Substitutions in a nanobody designed against an Ignavibacteriales Mrr domain protein

The target is the restriction endonuclease type IV Mrr domain-containing protein from Ignavibacteriales.

Target sequence: MNMERRREIDLLIEEFWKKGYLTLFRKFGTYLPEPSNIGGFEVDVIAKQKDNLAIGITLSDQDFKDPAFIKNKLSYLAQRQSRGTNKKVQLFVGVSILNLKFAKALLDELDPETKRNIKLFQIAEKPDLFIRKENRIEKILFS

Starting nanobody (VHH), numbered sequentially along the chain: QVQLQESGGGLVQAGGSLRLSCAASGNIRDIYEMGWYRQAPGKEREFVAAISRGGTTLYADSVKGRFTISRDNAKNTVYLQMNSLKPEDTAVYYCASNNGRYWGQGTQVTVSS

The two are predicted to dock like this:
Amino acid sequence: MNMERRREIDLLIEEFWKKGYLTLFRKFGTYLPEPSNIGGFEVDVIAKQKDNLAIGITLSDQDFKDPAFIKNKLSYLAQRQSRGTNKKVQLFVGVSILNLKFAKALLDELDPETKRNIKLFQIAEKPDLFIRKENRIEKILFS
Amino acid sequence: QVQLQESGGGLVQAGGSLRLSCAASGNIRDIYEMGWYRQAPGKEREFVAAISRGGTTLYADSVKGRFTISRDNAKNTVYLQMNSLKPEDTAVYYCASNNGRYWGQGTQVTVSS
């Protein structure tokens, strides 16, 4: 089990929950089924809110070593439509702060209709639980 | 912390009905969804139904059309109305929130033929 990967997906799912979605499928789900590939692409989360479907993915440092693949995946997934309503399926993309600027640049290379259907999230950096307890410096600030 | 307390389980004849309740207490602002899972002897725990804060519902195929999940926000309680019960529905039913981050203790449902 990849605990870092599972935590990234948990954090993405929390963003879905804050927007009112229920999770239908998720990677590393103990009590939920795993999602099937969509168009040959792996996805991490499939969720719904009322009749609206959404796809969630996380992109790691490794993924950004192949930006052409990322662009193809983003373009394909952001153009899906639900069979029952023919509405576009919203695409949510979670990335670390270190990859946020690069991810935005890749989104800007997509056509505007496709880009509008993508929501990019910064997944909070996972703290090292034991190291952070010892090395945490909290500054409240400011005047 | 969130505490979940189930009630309403019991013994019922096939074709009968039961209504399960799950009351939430504690840090209920941390709950984004609540639902029900069940575990029959010798089987893995499986999803039954869930409801979001906004009222979106989801059901396992095996219970769709027979079970209804609902909630009462004033009581911080979700309900599972189980109709047309079958012996195959026999299991311990667990209330859970946030896809199993918080669990109740479980309530036994037994459906006799």

All structures and effects described here are computed predictions, and none has been confirmed by experiment.

The Tyr32Arg substitution in CDR1 is predicted to hurt binding. In the starting design, Tyr32 rests against target Trp17 and Lys18, whereas the mutant cannot be placed reliably on the target. An aromatic ring probably suits this surface better than a flexible, positive side chain next to a lysine. The starting design remains the current lead.

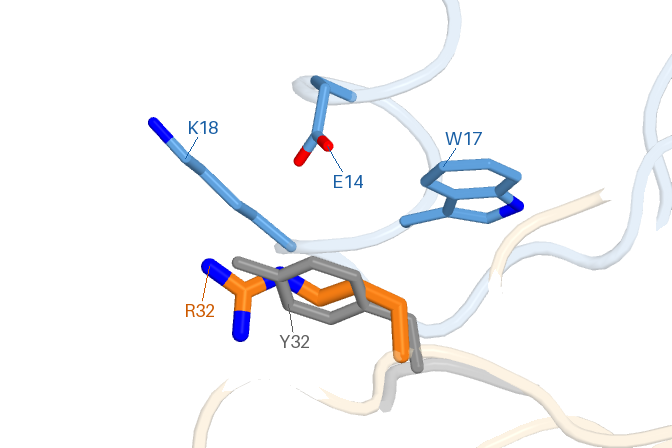
Tyr32Arg near target Glu14, Trp17 and Lys18, with the old side chain in gray, the new one in orange and target residues in blue. In every panel, a dashed line is a polar contact in that particular model; the text follows the consensus of the predictions, so the two can differ.

With Ser52Leu applied in CDR2, binding is expected to be reduced. Ser52 lies against target Leu22, so a hydrophobic replacement is chemically plausible, but the mutant has no dependable binding mode. Leucine's shape may fit poorly here, and the substitution is dropped.

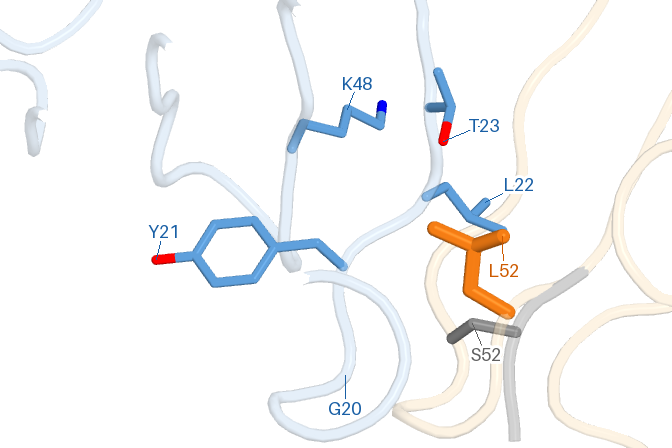
Ser52Leu superimposed on the earlier design's pose, with target Gly20, Tyr21, Leu22, Thr23 and Lys48.

With Glu33Tyr+Ser52Gly, the predicted affinity falls. Glu33 in CDR1 contacts target Trp17 and Leu22, the latter shared with binder Ser52. The pair adds a bulky ring at one position and removes a side chain at the other, leaving the binder's placement uncertain. Their effects cannot be separated, and neither is kept.

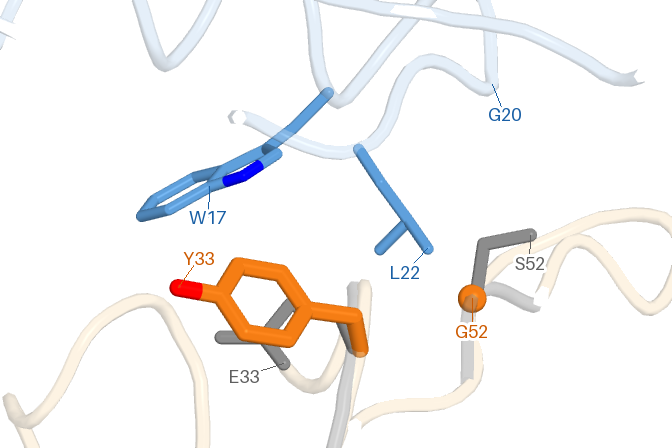
Glu33Tyr+Ser52Gly superimposed on the earlier design's pose, with target Trp17, Gly20 and Leu22.

For Tyr32Met+Ser52Thr, computed binding deteriorates relative to the current lead. Methionine replaces the ring that meets target Trp17 and Lys18, while threonine adds a methyl group near target Leu22. No reliable complex emerges. Loss of the ring would be consistent with the Tyr32Arg result, although either substitution could be responsible.

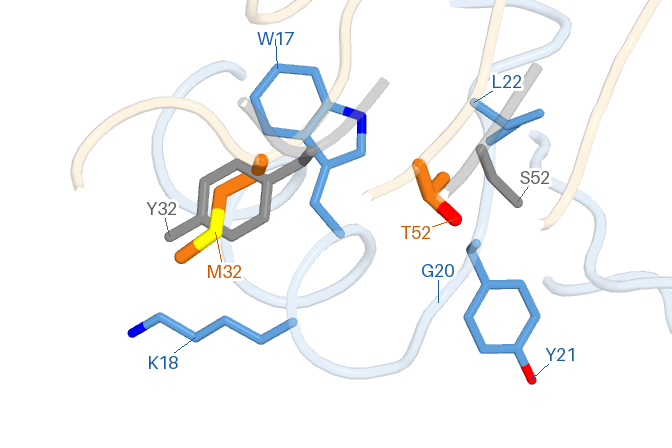
Tyr32Met+Ser52Thr with target Trp17, Lys18, Gly20, Tyr21 and Leu22.

For the Glu33Arg mutant, modelled affinity falls below that of the current lead. The substitution lengthens the side chain beside target Trp17 and Leu22 and reverses its charge. The resulting pose is too uncertain to show whether size or charge matters more, and the starting design is retained.

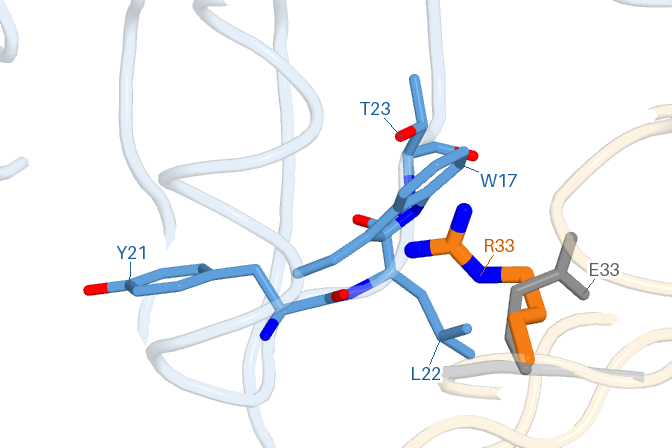
Glu33Arg superimposed on the earlier design's pose, with target Trp17, Tyr21, Leu22 and Thr23.

The Thr56Asp mutant, altered in CDR2, is predicted to bind more strongly than the current lead. Thr56 contacts target Leu22, Lys48 and Gln49 and hydrogen-bonds to the backbone of target Lys50. Aspartate keeps that bond and sits against target Gln49 and Lys50, where its negative charge probably complements the lysine. Elsewhere, binder Leu58 gains contact with target Lys48, and binder Glu33 loses contact with target Leu22. This mutant becomes the current lead.

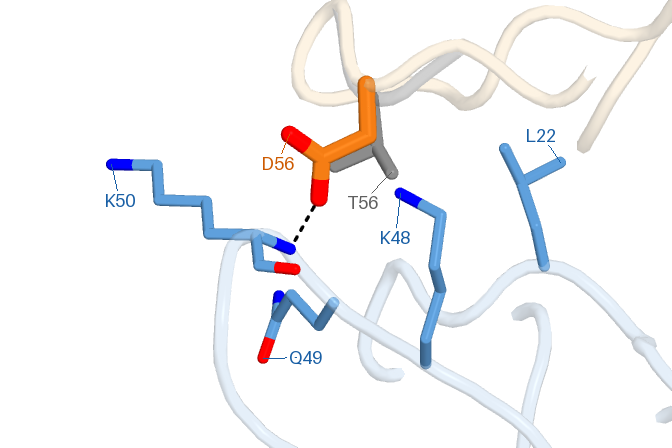
Thr56Asp, with the previous binder superimposed on the new pose, beside target Leu22, Lys48, Gln49 and Lys50.

The Glu33Leu substitution seems to hurt predicted binding. Glu33 now touches only target Trp17, while leucine reaches target Leu22 as well. The binder shifts, bringing its Asp56 against target Leu22 too. These added contacts do not explain the decline, and they show that more hydrophobic contact need not make a better design. Glu33 is retained.

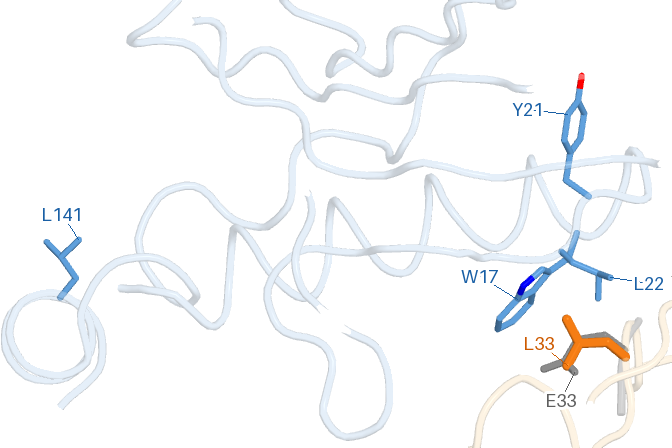
Glu33Leu with target Trp17, Tyr21, Leu22 and Leu141.

With Arg53Tyr applied in CDR2, binding is expected to be enhanced. Arg53 has no persistent partner, whereas tyrosine lies against target Gly20, Lys139 and Ile140. In addition, binder Tyr32 reaches target Ile140, binder Leu58 meets target Leu22, and Arg71 of the binder framework hydrogen-bonds to the backbone of target Leu141. A neutral ring plausibly offers the target's C-terminal segment a better surface than a positive side chain does, given the lysine there. The mutant is adopted as the current lead.

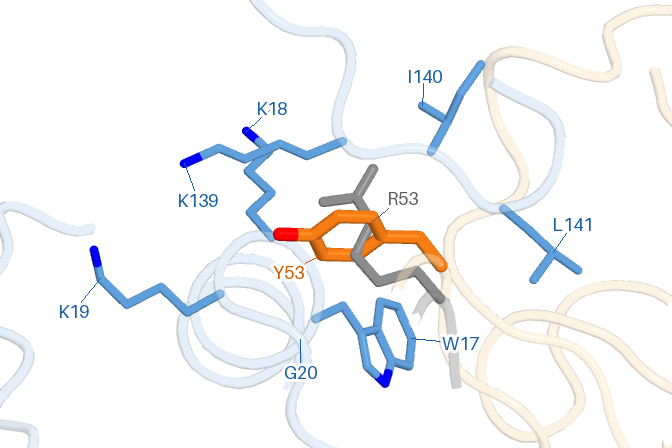
Arg53Tyr with target Trp17, Lys18, Gly20, Lys139, Ile140 and Leu141.

With Thr57Ser in CDR2, the computed affinity stays about where it was. Thr57 hydrogen-bonds through its backbone to target Lys48. Serine only grazes target Leu22 and Lys48, and binder Leu58 loses its contact with that lysine. The threonine methyl group and these interactions appear to matter little, and the current lead is unchanged.

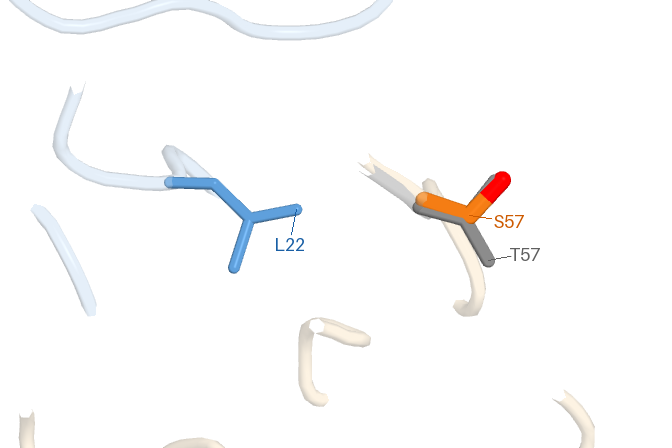
Thr57Ser beside target Leu22.

For Tyr32Asn+Tyr53Gln, predicted binding deteriorates sharply. In the current lead, Tyr32 contacts target Glu14, Trp17, Lys18 and Ile140 and hydrogen-bonds to the glutamate; asparagine retains only the tryptophan contact. Binder Gln53 keeps target Lys139 but exchanges target Gly20 and Ile140 for Leu141. Binder Leu58 also parts from target Leu22, and binder Arg71 loses its bond to target Leu141. Amides probably cannot cover the surface that the rings do, though the share of each substitution is unknown. Both are discarded.

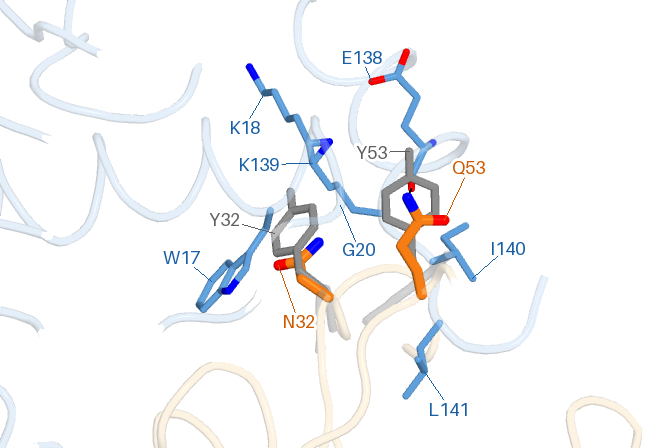
Tyr32Asn+Tyr53Gln with target Trp17, Lys18, Gly20, Lys139, Ile140 and Leu141.

For the Tyr32Asp mutant, modelled affinity falls far below that of the current lead. Tyr32 spans the gap between target Ile140 and the target helix carrying Glu14, Trp17 and Lys18, and with aspartate no trustworthy pose remains. A short carboxylate is unlikely to make that bridge and may repel target Glu14. Tyr32 stays.

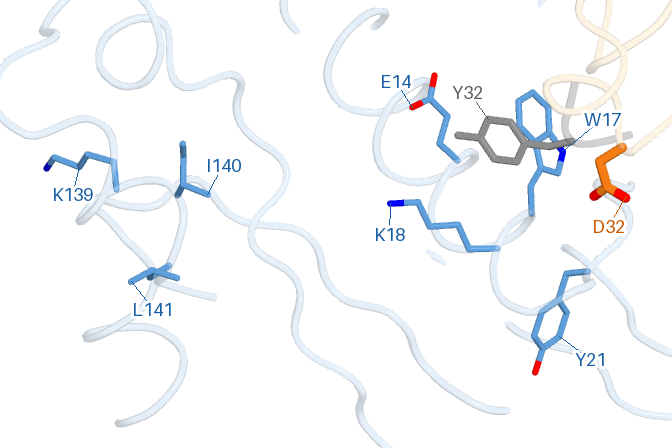
Tyr32Asp with target Glu14, Trp17, Lys18 and Ile140.

The Asp56Thr reversion is predicted to bind more weakly than the current lead. Threonine preserves the contact with target Gln49 and the hydrogen bond to the target Lys50 backbone, but leans on target Leu22 instead of the lysine. Binder Ala50 gains contact with target Leu22, binder Ser52 touches and hydrogen-bonds to target Gly20, and binder Leu58 loses target Lys48. A decline despite these gains supports a role for negative charge near target Lys50, and Asp56 is kept.

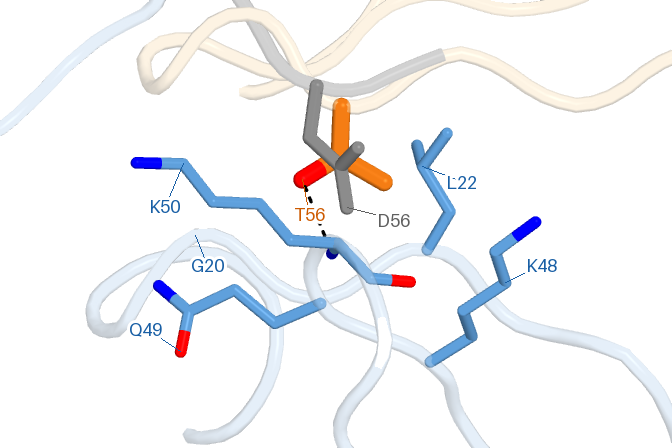
Asp56Thr with target Gly20, Leu22, Lys48, Gln49 and Lys50.

The Tyr32Arg substitution, now made alongside Tyr53 and Asp56, is predicted to hurt binding severely. Arginine forms a salt bridge with target Glu14 and still meets target Trp17, but gives up target Lys18 and Ile140. The pose shifts, so that binder Glu33 hydrogen-bonds to target Trp17 and Thr23, and binder Asp56 touches target Leu22. Meanwhile, binder Arg29 leaves target Ile140, and binder Ile31 loses its packing and backbone hydrogen bond with target Leu141. The new interactions apparently cannot offset a looser hold on the C-terminal segment, and the mutant is set aside.

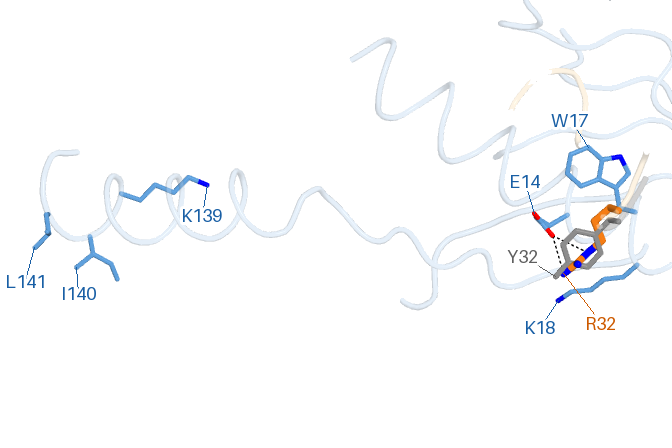
Tyr32Arg with target Glu14, Trp17, Lys18, Lys139, Ile140 and Leu141.

With Gly54Asn applied in CDR2, computed binding is enhanced. Gly54 makes no consistent contact, and asparagine only brushes target Gly20 and Gln49. Such marginal contacts do not account for the gain, although an effect on loop conformation is possible. Asn54 is carried forward in the current lead.

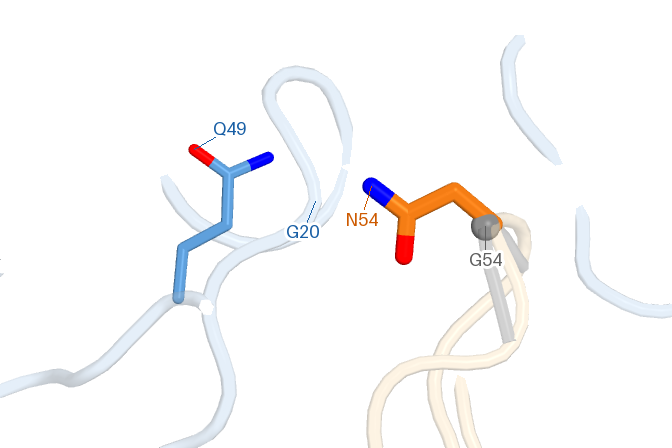
Gly54Asn beside target Gly20 and Gln49.

With Glu33Asn, the predicted affinity is essentially unchanged. Glu33 contacts target Trp17 and Leu22 in the current lead, and asparagine keeps only the leucine. Hydrogen bonds appear from binder Tyr53 to the target Lys18 backbone and from binder Asn99 to target Trp17, while that from binder Tyr32 to target Glu14 disappears. Binder Ile31 and Asn99 also lose target Phe142 and Leu32, respectively. Set against the arginine and leucine results, this suggests that position 33 suits a modestly sized polar residue without requiring a charge. The current lead keeps Glu33.

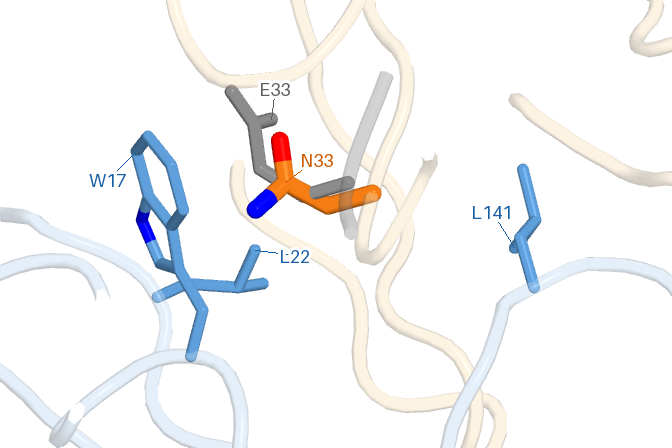
Glu33Asn with target Trp17, Leu22 and Leu141.

For Arg29Trp in CDR1, modelled binding persists at about the level of the current lead. Either side chain rests on target Ile140, although in the mutant, binder Ile31 loses contact with target Phe142. The large ring seems to offer no net advantage over arginine and is not adopted.

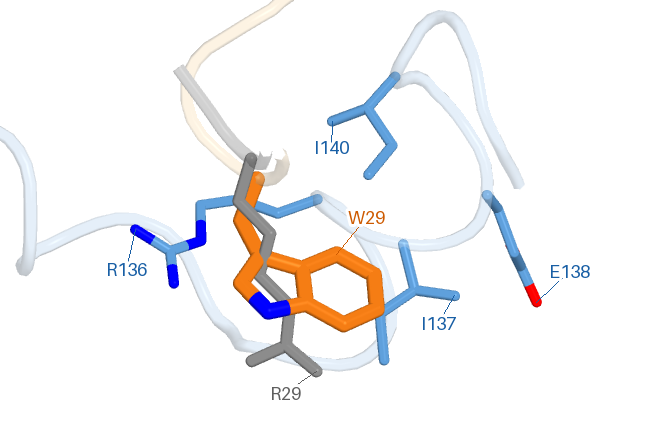
Arg29Trp with target Arg136, Ile137, Glu138 and Ile140.

For the Ser52Ile+Tyr53Phe mutant, predicted affinity rises above that of the current lead. Ser52 touches only target Leu22, whereas isoleucine also reaches target Trp17 and Gly20. Binder Phe53 keeps target Lys139 and Ile140 and trades target Gly20 for Lys18. In CDR3, Asn99 gains packing and a hydrogen bond with target Arg26, while binder Tyr32 loses its bond to target Glu14. Fuller nonpolar packing may underlie the gain, but neither substitution is tested alone. The contrast with Ser52Leu could reflect side-chain branching or the different neighboring residues. Both substitutions are kept.

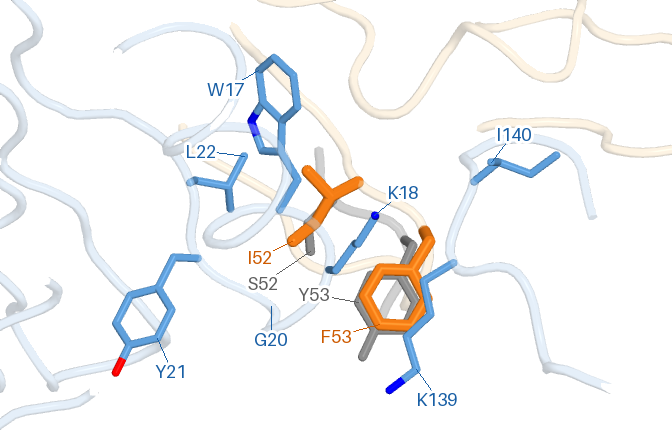
Ser52Ile+Tyr53Phe with target Trp17, Lys18, Gly20, Leu22, Lys139 and Ile140.

This mutant is the best design overall. It differs from the starting nanobody by Ser52Ile+Arg53Phe+Gly54Asn+Thr56Asp, all in CDR2, and is predicted to bind far more strongly, with a confidently modelled interface.

Final sequence: QVQLQESGGGLVQAGGSLRLSCAASGNIRDIYEMGWYRQAPGKEREFVAAIIFNGDTLYADSVKGRFTISRDNAKNTVYLQMNSLKPEDTAVYYCASNNGRYWGQGTQVTVSS

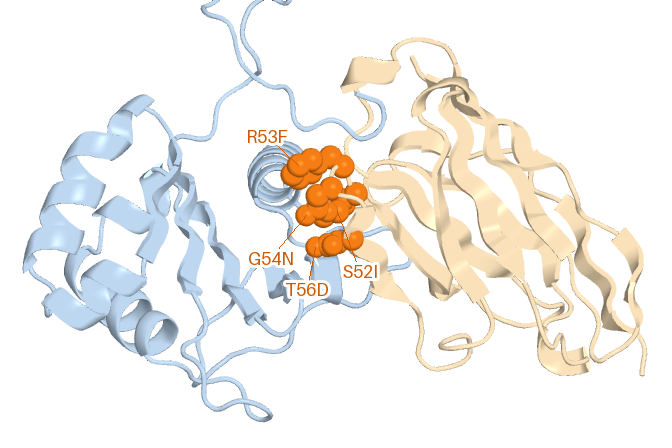
The whole final complex, with the target in pale blue, the binder in pale orange and side chains that differ from the start as orange spheres.

The predictions favor a binder that engages both the target surface around Trp17 and Leu22 and the target's C-terminal segment from Lys139 to Phe142. Aromatic rings at binder positions 32 and 53 link these regions. Tyrosine outperforms every replacement tried at 32, apparently through packing, since its hydrogen bond to target Glu14 is dispensable. Either tyrosine or phenylalanine serves at 53, the latter tested together with isoleucine at 52. Position 56 favors aspartate, which forms a salt bridge with target Lys50 in the final model. Position 54 favors asparagine over glycine for unclear reasons, and position 33 accepts glutamate or asparagine.

Other parts of the modelled interface are not varied, so their preferences remain open. Binder Ile31 and Arg71 hydrogen-bond to the target Leu141 backbone, and binder Ile28, Met34 and nearby framework residues surround target Phe142. Binder Asn98 and Asn99 meet target Trp17, while binder Tyr37, Arg45 and Trp103 lie against target Tyr31.

The predictions disfavor charged or small polar residues at binder position 32, arginine or leucine at 33, arginine at 53, threonine at 56 and, at least in the starting background, leucine at 52. They also argue against gaining a salt bridge or extra hydrogen bonds at the expense of contact with the target's C-terminal segment.